Researcher: A lone phenylalanine, the site's only aromatic residue, sits on a helix beside the exposed edge of a β-sheet. The target is a histidine kinase domain-containing protein from Nitrosopumilales, and the binder is an 89-residue minibinder.

Target sequence: MPTADVKISCDPIRMTLVFTNLLTNAIDAINGSGAISVKVKQTKNKIIIDFENSGPTIPQDIMEKIFDPLFTTKSNGTGLGLPTCKKIVRQHNGDISVKNNPTTFTIELPQ

Starting binder: MAKDFELRPNGDDIVLTLRFLNDGKGRRKYTIDLFVNGKEIFTKEVEKDPKKNNEEKIFRAIKEALKRAEKYLKKRGKKSKVKLLKFLL

Structure prediction before any mutation:
Amino acid sequence: MPTADVKISCDPIRMTLVFTNLLTNAIDAINGSGAISVKVKQTKNKIIIDFENSGPTIPQDIMEKIFDPLFTTKSNGTGLGLPTCKKIVRQHNGDISVKNNPTTFTIELPQ
Amino acid sequence: MAKDFELRPNGDDIVLTLRFLNDGKGRRKYTIDLFVNGKEIFTKEVEKDPKKNNEEKIFRAIKEALKRAEKYLKKRGKKSKVKLLKFLL
Repeated sequence: MPTADVKISCDPIRMTLVFTNLLTNAIDAINGSGAISVKVKQTKNKIIIDFENSGPTIPQDIMEKIFDPLFTTKSNGTGLGLPTCKKIVRQHNGDISVKNNPTTFTIELPQ
Repeated sequence: MAKDFELRPNGDDIVLTLRFLNDGKGRRKYTIDLFVNGKEIFTKEVEKDPKKNNEEKIFRAIKEALKRAEKYLKKRGKKSKVKLLKFLL
């Protein structure tokens, strides 16, 4: 019965990398002008973390593909990448999503 | 600011806001504000350093703000909200 403990053995460092990467994406998106908000809310069964920024909207046709590891326009990107962030979040039984107005990346984690 | 984007905290448990300032003289500053239940408990200005990775400086200031929020919440017996802060640390 060993596989359930793999989720628990993922230490917080990997989630901190996800948070850092999303915050870096937000900083890059505002390009030196604007604002970023990180909002943490707890519901009965979930922790919800929103990374909002005042940067340009994400085109709708790539929003559905932005987390897809097969979809990339960069040949050799630096940093973690959104597909890797999604993998780490799902390893913690969570989910990651994105919306516009404002541009917001949302992580949901079970409590 | 009221047109397309609003950063003001409104009823969220913990809100960290970064605002990027341009003082018109080429200096760039970041303000970091931390709100707990809509109350501002920490604010700091961070000056951009062209010789260093500004992201590291910003993250260090964020960790300082979150540690102060942790102390604030512990003094008030808010253990569940302290746990929330650890997701940001």

How do they meet?

Modeller: Every structure and change in binding here is predicted, and none is measured. The binder's first strand pairs with the target's edge strand, while its helices reach that phenylalanine, target F19, and nearby target T20, L23 and I47.

Researcher: What does L18I+S80R do? Binder strand residue L18 makes a backbone hydrogen bond with target I36, and S80, on the second helix, grazes target Q42.

Modeller: It comes out ahead in the prediction and becomes the current lead. I18 keeps the backbone bond, R80 finds no steady partner, and binder I58 gains packing on target I27. The contacts don't show which replacement helps.

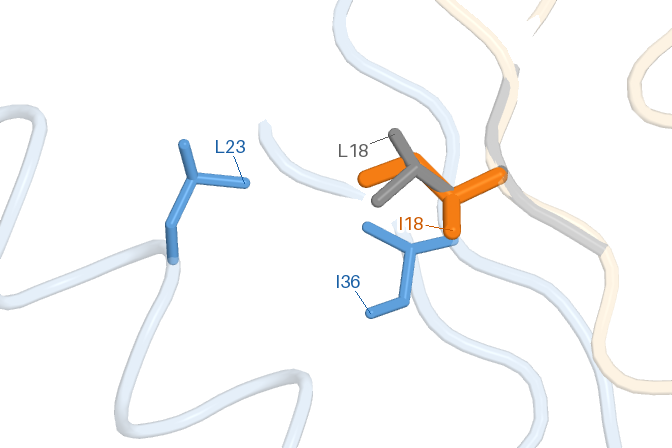
L18I beside target L23 and I36, with the old side chain gray, the new one orange and target residues blue. The close-ups each come from a single predicted structure, whose polar contacts are dashed; the text follows the consensus of the predictions, so the two can differ.

Researcher: And L16I+I18A? Binder L16 and I18 bond through their backbones to target V38 and I36, and L16 also packs against V38.

Modeller: The calculation rates it level with the current lead, which stays. Both backbone bonds survive, though the packing on V38 goes. Binder T17 gains a hydrogen bond to target S37. Intact strand pairing may matter more here than the exact side chains.

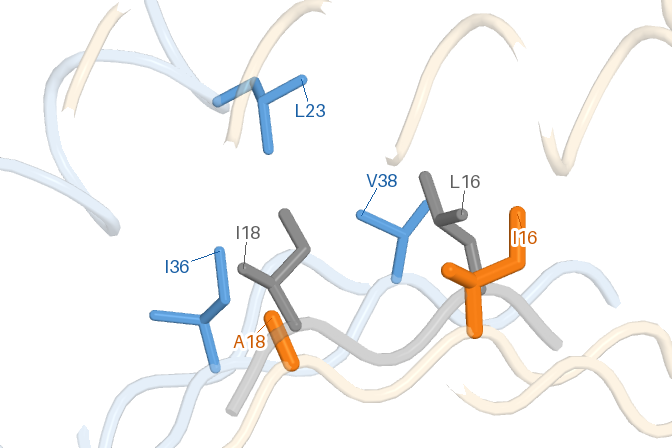
L16I+I18A with target L23, I36 and V38.

Researcher: In V15L+L88Q, binder V15 rests against target K39 from the strand, and L88 against target F19 from the second helix.

Modeller: That design is strongly disfavored by the calculation. The binder shifts, and although L15 still touches K39, Q88 trades F19 for a backbone hydrogen bond to target T16. A polar amide probably covers an aromatic ring poorly, but V15L may contribute.

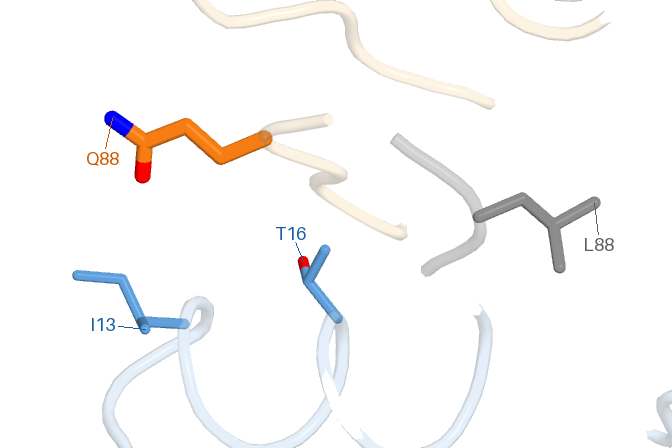
L88Q near target I13 and T16, with the old binder laid onto the new pose.

Researcher: What about F5Y+L84P+L89Q? Binder loop residues F5 and L89 brush target K39 and T16, respectively, while L84 packs on target Q42 and I47.

Modeller: It comes out behind in the prediction. Y5 and Q89 make no lasting contact, and P84 keeps only I47. Proline lacks the backbone hydrogen donor a helix uses, so distortion of the second helix is plausible.

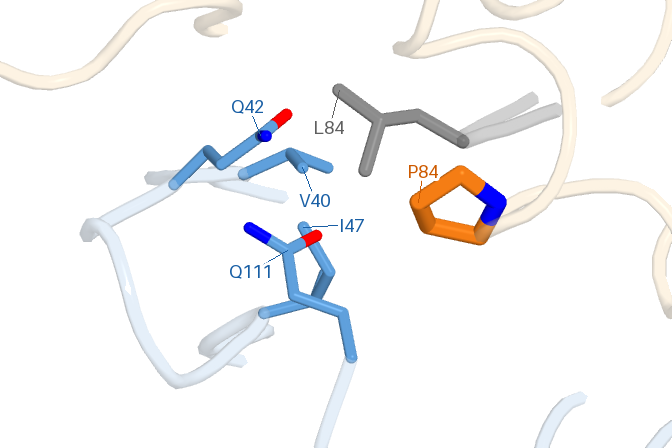
L84P with target V40, Q42, I47 and Q111.

Researcher: Take F5W+T17I+L84A. Binder F5 lightly touches target K39, strand residue T17 skims target I36 and S37, and L84 meets target Q42 and I47.

Modeller: The prediction is essentially unchanged, so the current lead stands. W5 spreads over target A35, E52 and P102, I17 skims I36, and A84 retains I47. Binder R80 gains hydrogen bonds along target Q42 to K44, perhaps offsetting the smaller side chain at 84.

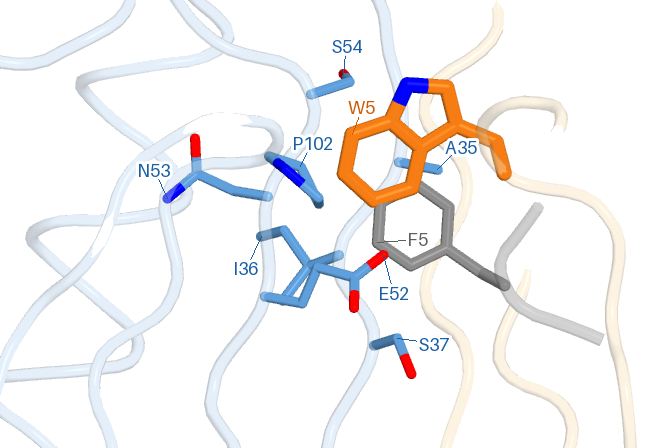
F5W with target A35, S37, E52 and P102.

Researcher: How does D13S+F87L fare? Binder D13 bonds to the backbone of target V40 and Q42, and F87, on the second helix, lies against target I47.

Modeller: It falls far behind in the prediction. L87 still reaches I47, but S13 loses both bonds. Fraying at this end of the paired strand is a likely cause, though losing the aromatic ring may also cost something.

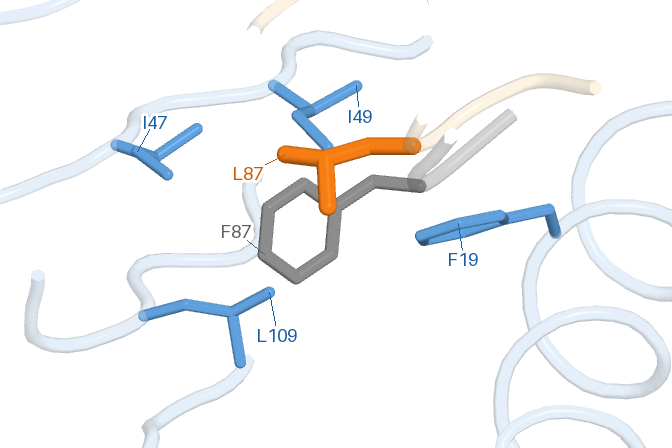
F87L with target F19, I47, I49 and L109.

Researcher: Consider V15P+E55M. Binder V15 packs on target K39. E55, on the first helix, touches target I27 and sits near the like charge of target D28.

Modeller: The calculation disfavors it heavily. M55 packs on target T24 and I27, but P15 leaves K39, the pose shifts, and binder L16 loses its backbone bond to target V38. Proline fits strands poorly, which probably outweighs any relief of repulsion.

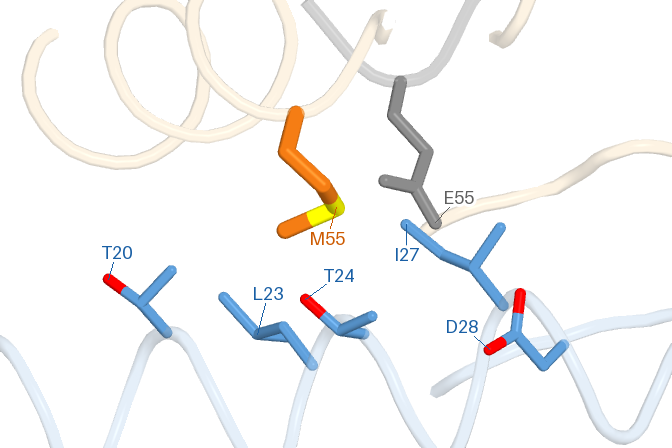
E55M with target T24, I27 and D28.

Researcher: What happens with D13V+I58V+L66F? Binder D13 holds the backbone of target V40 and Q42. On the first helix, I58 contacts target I27 and L66 has no steady partner.

Modeller: This design is disfavored by the calculation. V13 exchanges its bonds for packing on target K41, V58 hardly reaches I27, and F66 meets target V38 and V40. The added hydrophobic contact seems not to repay the losses.

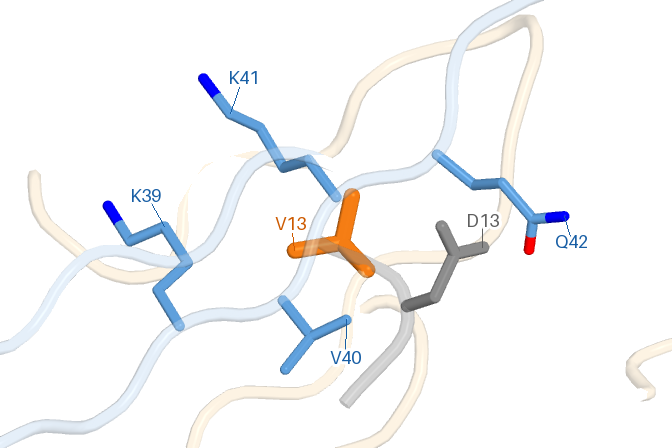
D13V with target K39, V40, K41 and Q42.

Researcher: And I14P+F59I? Binder I14 both pairs with and packs on target V40, while F59, on the first helix, covers target T20, L23 and I27.

Modeller: It comes out well behind in the prediction. P14 loses the backbone bond, and I59 only brushes target T20 and T24. Strand pairing and helix packing both weaken, so either could be responsible.

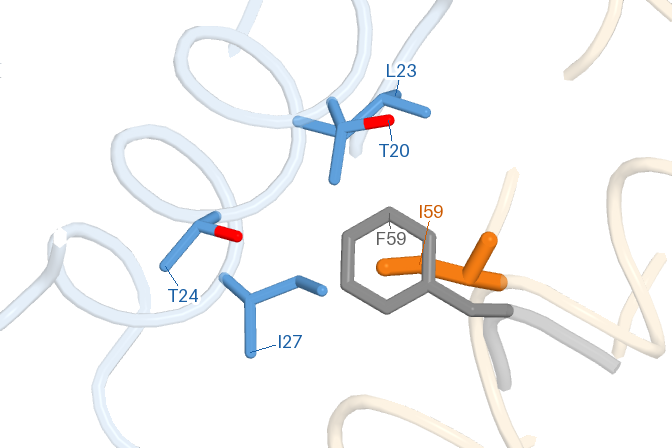
F59I with target T20, L23, T24 and I27.

Researcher: In I14T+R19N+F59Y, binder I14 again starts on target V40 and F59 on target T20, L23 and I27. Strand residue R19 grazes target G34 and A35.

Modeller: The design is sharply disfavored by the calculation. Y59 hydrogen-bonds to T20 and N19 to target S37, but T14 loses its grip and the strand slips two residues, pairing binder L16 with target V40. The hydrophobic isoleucine may help set that alignment.

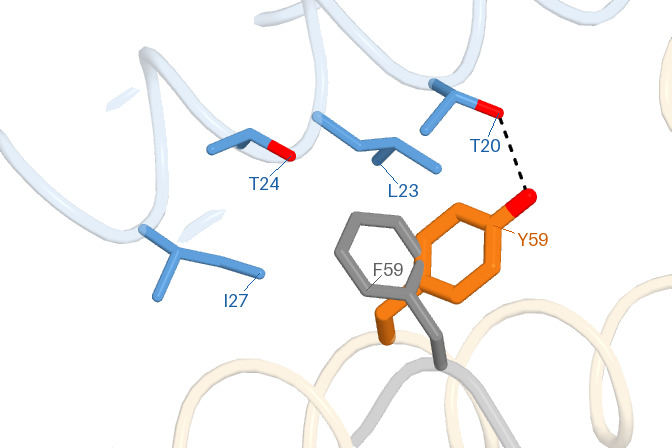
F59Y with target T20, L23, T24 and I27.

Researcher: What of A2K+L16R? Binder A2, in a loop, has no steady target contact, while L16 pairs with and packs against target V38.

Modeller: The prediction puts it far behind. K2 stays free, R16 moves to target K39, and the strand slips by one, with binder T17 now pairing with V38. Most likely the charged arginine avoids the hydrophobic spot that leucine fills.

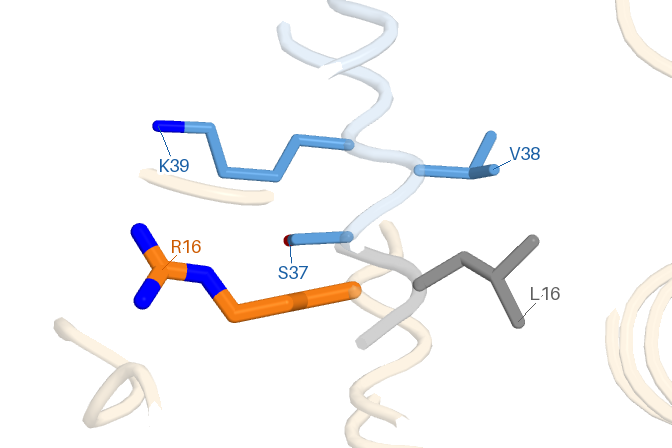
L16R with target S37, V38 and K39, the old binder laid onto the new pose.

Researcher: How about L16M+F20L+F59L? Binder L16 sits on target V38, and F59 on target T20, L23 and I27. Strand residue F20 covers target I30 and G32 to G34, with a backbone bond to G34.

Modeller: It comes out behind in the prediction. M16 preserves leucine's contacts. L20 keeps the bond but packs only on G32, and L59 only on T20. The broad rings probably cover these surfaces better than leucine can.

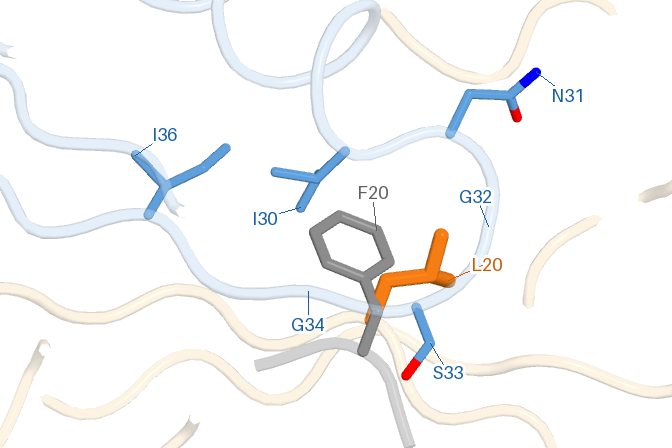
F20L with target I30, G32, S33 and G34.

Researcher: Take V15E+F59L+F87Y. Binder V15 touches target K39, F59 spans target T20, L23 and I27, and F87 meets target I47.

Modeller: The calculation disfavors this one. E15 packs on K39 without forming a salt bridge, L59 keeps only L23, and Y87 gives up I47, its backbone bonding to target T16. Reduced hydrophobic packing from both helices may explain it.

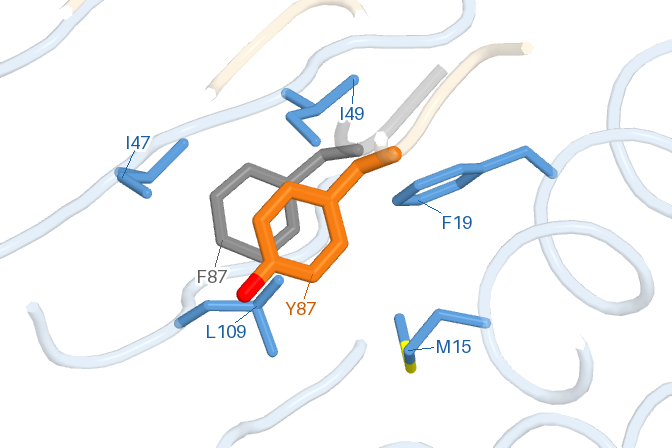
F87Y with target M15, F19, I47 and L109.

Researcher: And F59K+L84A, where binder F59 covers target T20, L23 and I27, and L84 touches target Q42 and I47?

Modeller: It trails the current lead in the prediction. K59 hydrogen-bonds to target T24 but abandons the packing, while A84 keeps I47. Since L84A also appears in a design that holds level, losing the ring is the likelier cause.

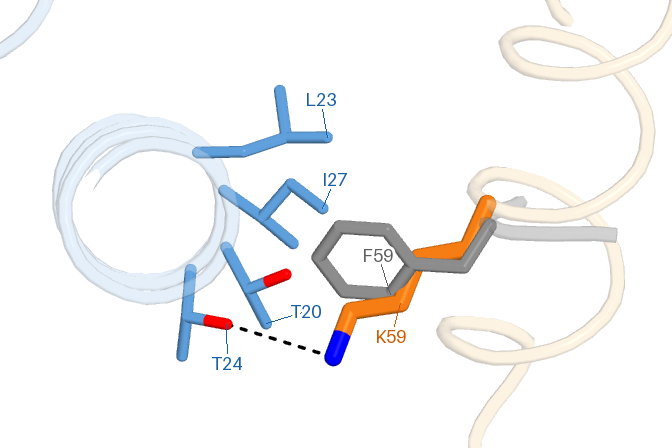
F59K with target T20, L23, T24 and I27.

Researcher: What does V36L+K67R+K81M do? These binder residues lie on the second strand, first helix and second helix, and none steadily touches the target.

Modeller: It is favored by the calculation and becomes the current lead. The new residues make no steady target contact either, but binder R80 now packs on and hydrogen-bonds to target Q42. The effect may be indirect, through the binder's own packing, and no single replacement can be credited.

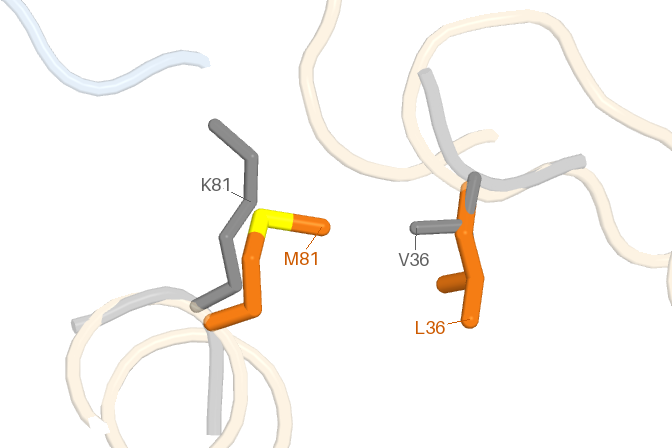
K81M+V36L, with no target residue close enough to be drawn.

Researcher: Consider A2L+E55R+L84A. Binder A2 is free, E55 hydrogen-bonds to target T24 near target D28, and L84 packs on target V40, Q42 and I47.

Modeller: That comes out a long way behind in the prediction. L2 remains free and R55 forms a salt bridge with D28, but A84 keeps only I47. The pose shifts and binder D13 loses its bonds to target V40 and Q42, which may outweigh the new charge pair.

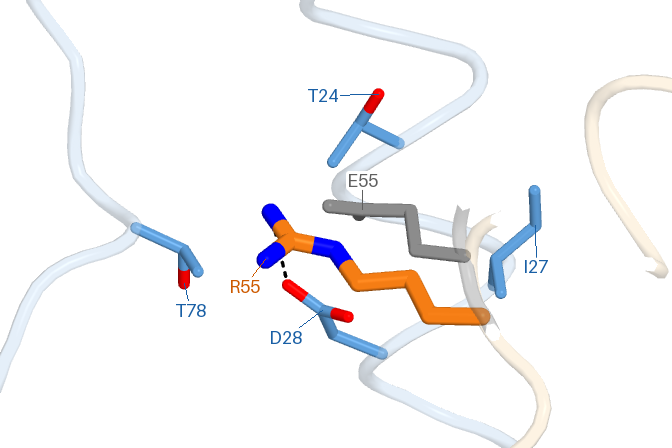
E55R with target T24, I27, D28 and T78.

Researcher: What about reverting with R67K+R80S+M81K? Of these binder residues, only R80 steadily contacts the target, at Q42.

Modeller: The reversal is disfavored by the calculation. S80 merely grazes Q42, and both lysines lack steady contacts. Arginine's reach probably helps, though the other two replacements may share the blame.

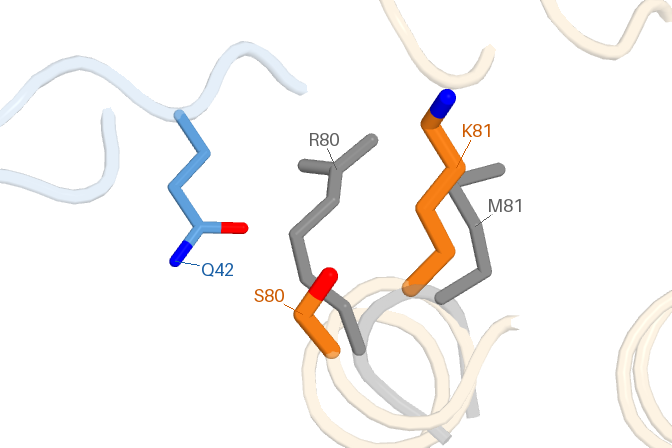
R80S+M81K with target Q42.

Researcher: And F5Y+E55R+L89Q? Binder F5 now packs on target A35 and S54, E55 bonds to target T24 near target D28, and L89 brushes target T16.

Modeller: The prediction shows no real difference, and the current lead stays. Y5 adds target E52 and P102, R55 forms the salt bridge with D28, and Q89's backbone bonds to T16. The contacts don't explain why these additions bring no gain.

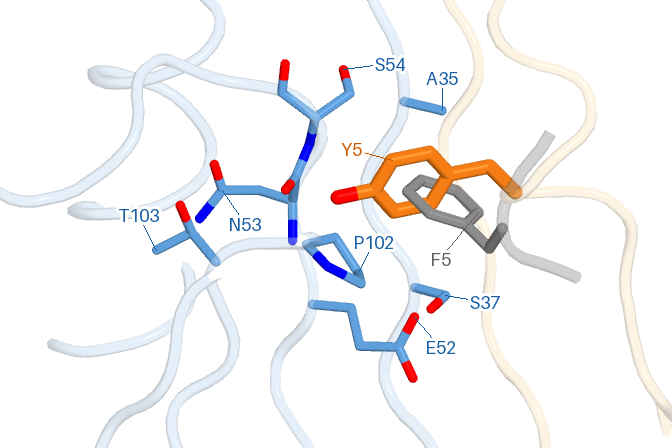
F5Y with target A35, E52, S54 and P102.

Researcher: Which design is best overall?

Modeller: The one carrying L18I+V36L+K67R+S80R+K81M. It comes out far ahead of the start in the prediction, with a confidently modelled interface.

Final binder: MAKDFELRPNGDDIVLTIRFLNDGKGRRKYTIDLFLNGKEIFTKEVEKDPKKNNEEKIFRAIKEALRRAEKYLKKRGKKRMVKLLKFLL

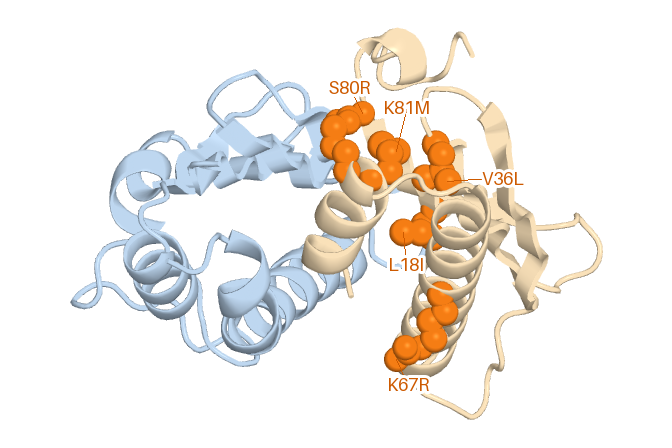
The final complex, target pale blue and binder pale orange, with side chains that differ from the start as orange spheres.

Researcher: So what does this target want?

Modeller: The predictions favor a strand held in register, with binder D13, I14, L16, I18 and F20 bonding along the target's backbone from Q42 to G34. They favor aspartate at binder position 13 and hydrophobic side chains at 14 and 16, while 18 seems more tolerant.

Around that strand, they favor phenylalanine at binder positions 20, over target I30 and its loop, and 59, over target T20, L23 and I27. On the binder's second helix, they favor hydrophobic L84, F87 and L88 against target V40, I47 and F19, with R80 reaching target Q42.

Most of this is inferred from combined replacements. With that caution, the predictions argue against proline in the paired strand or second helix, a charge at binder position 16, and trading hydrophobic cover for an isolated hydrogen bond.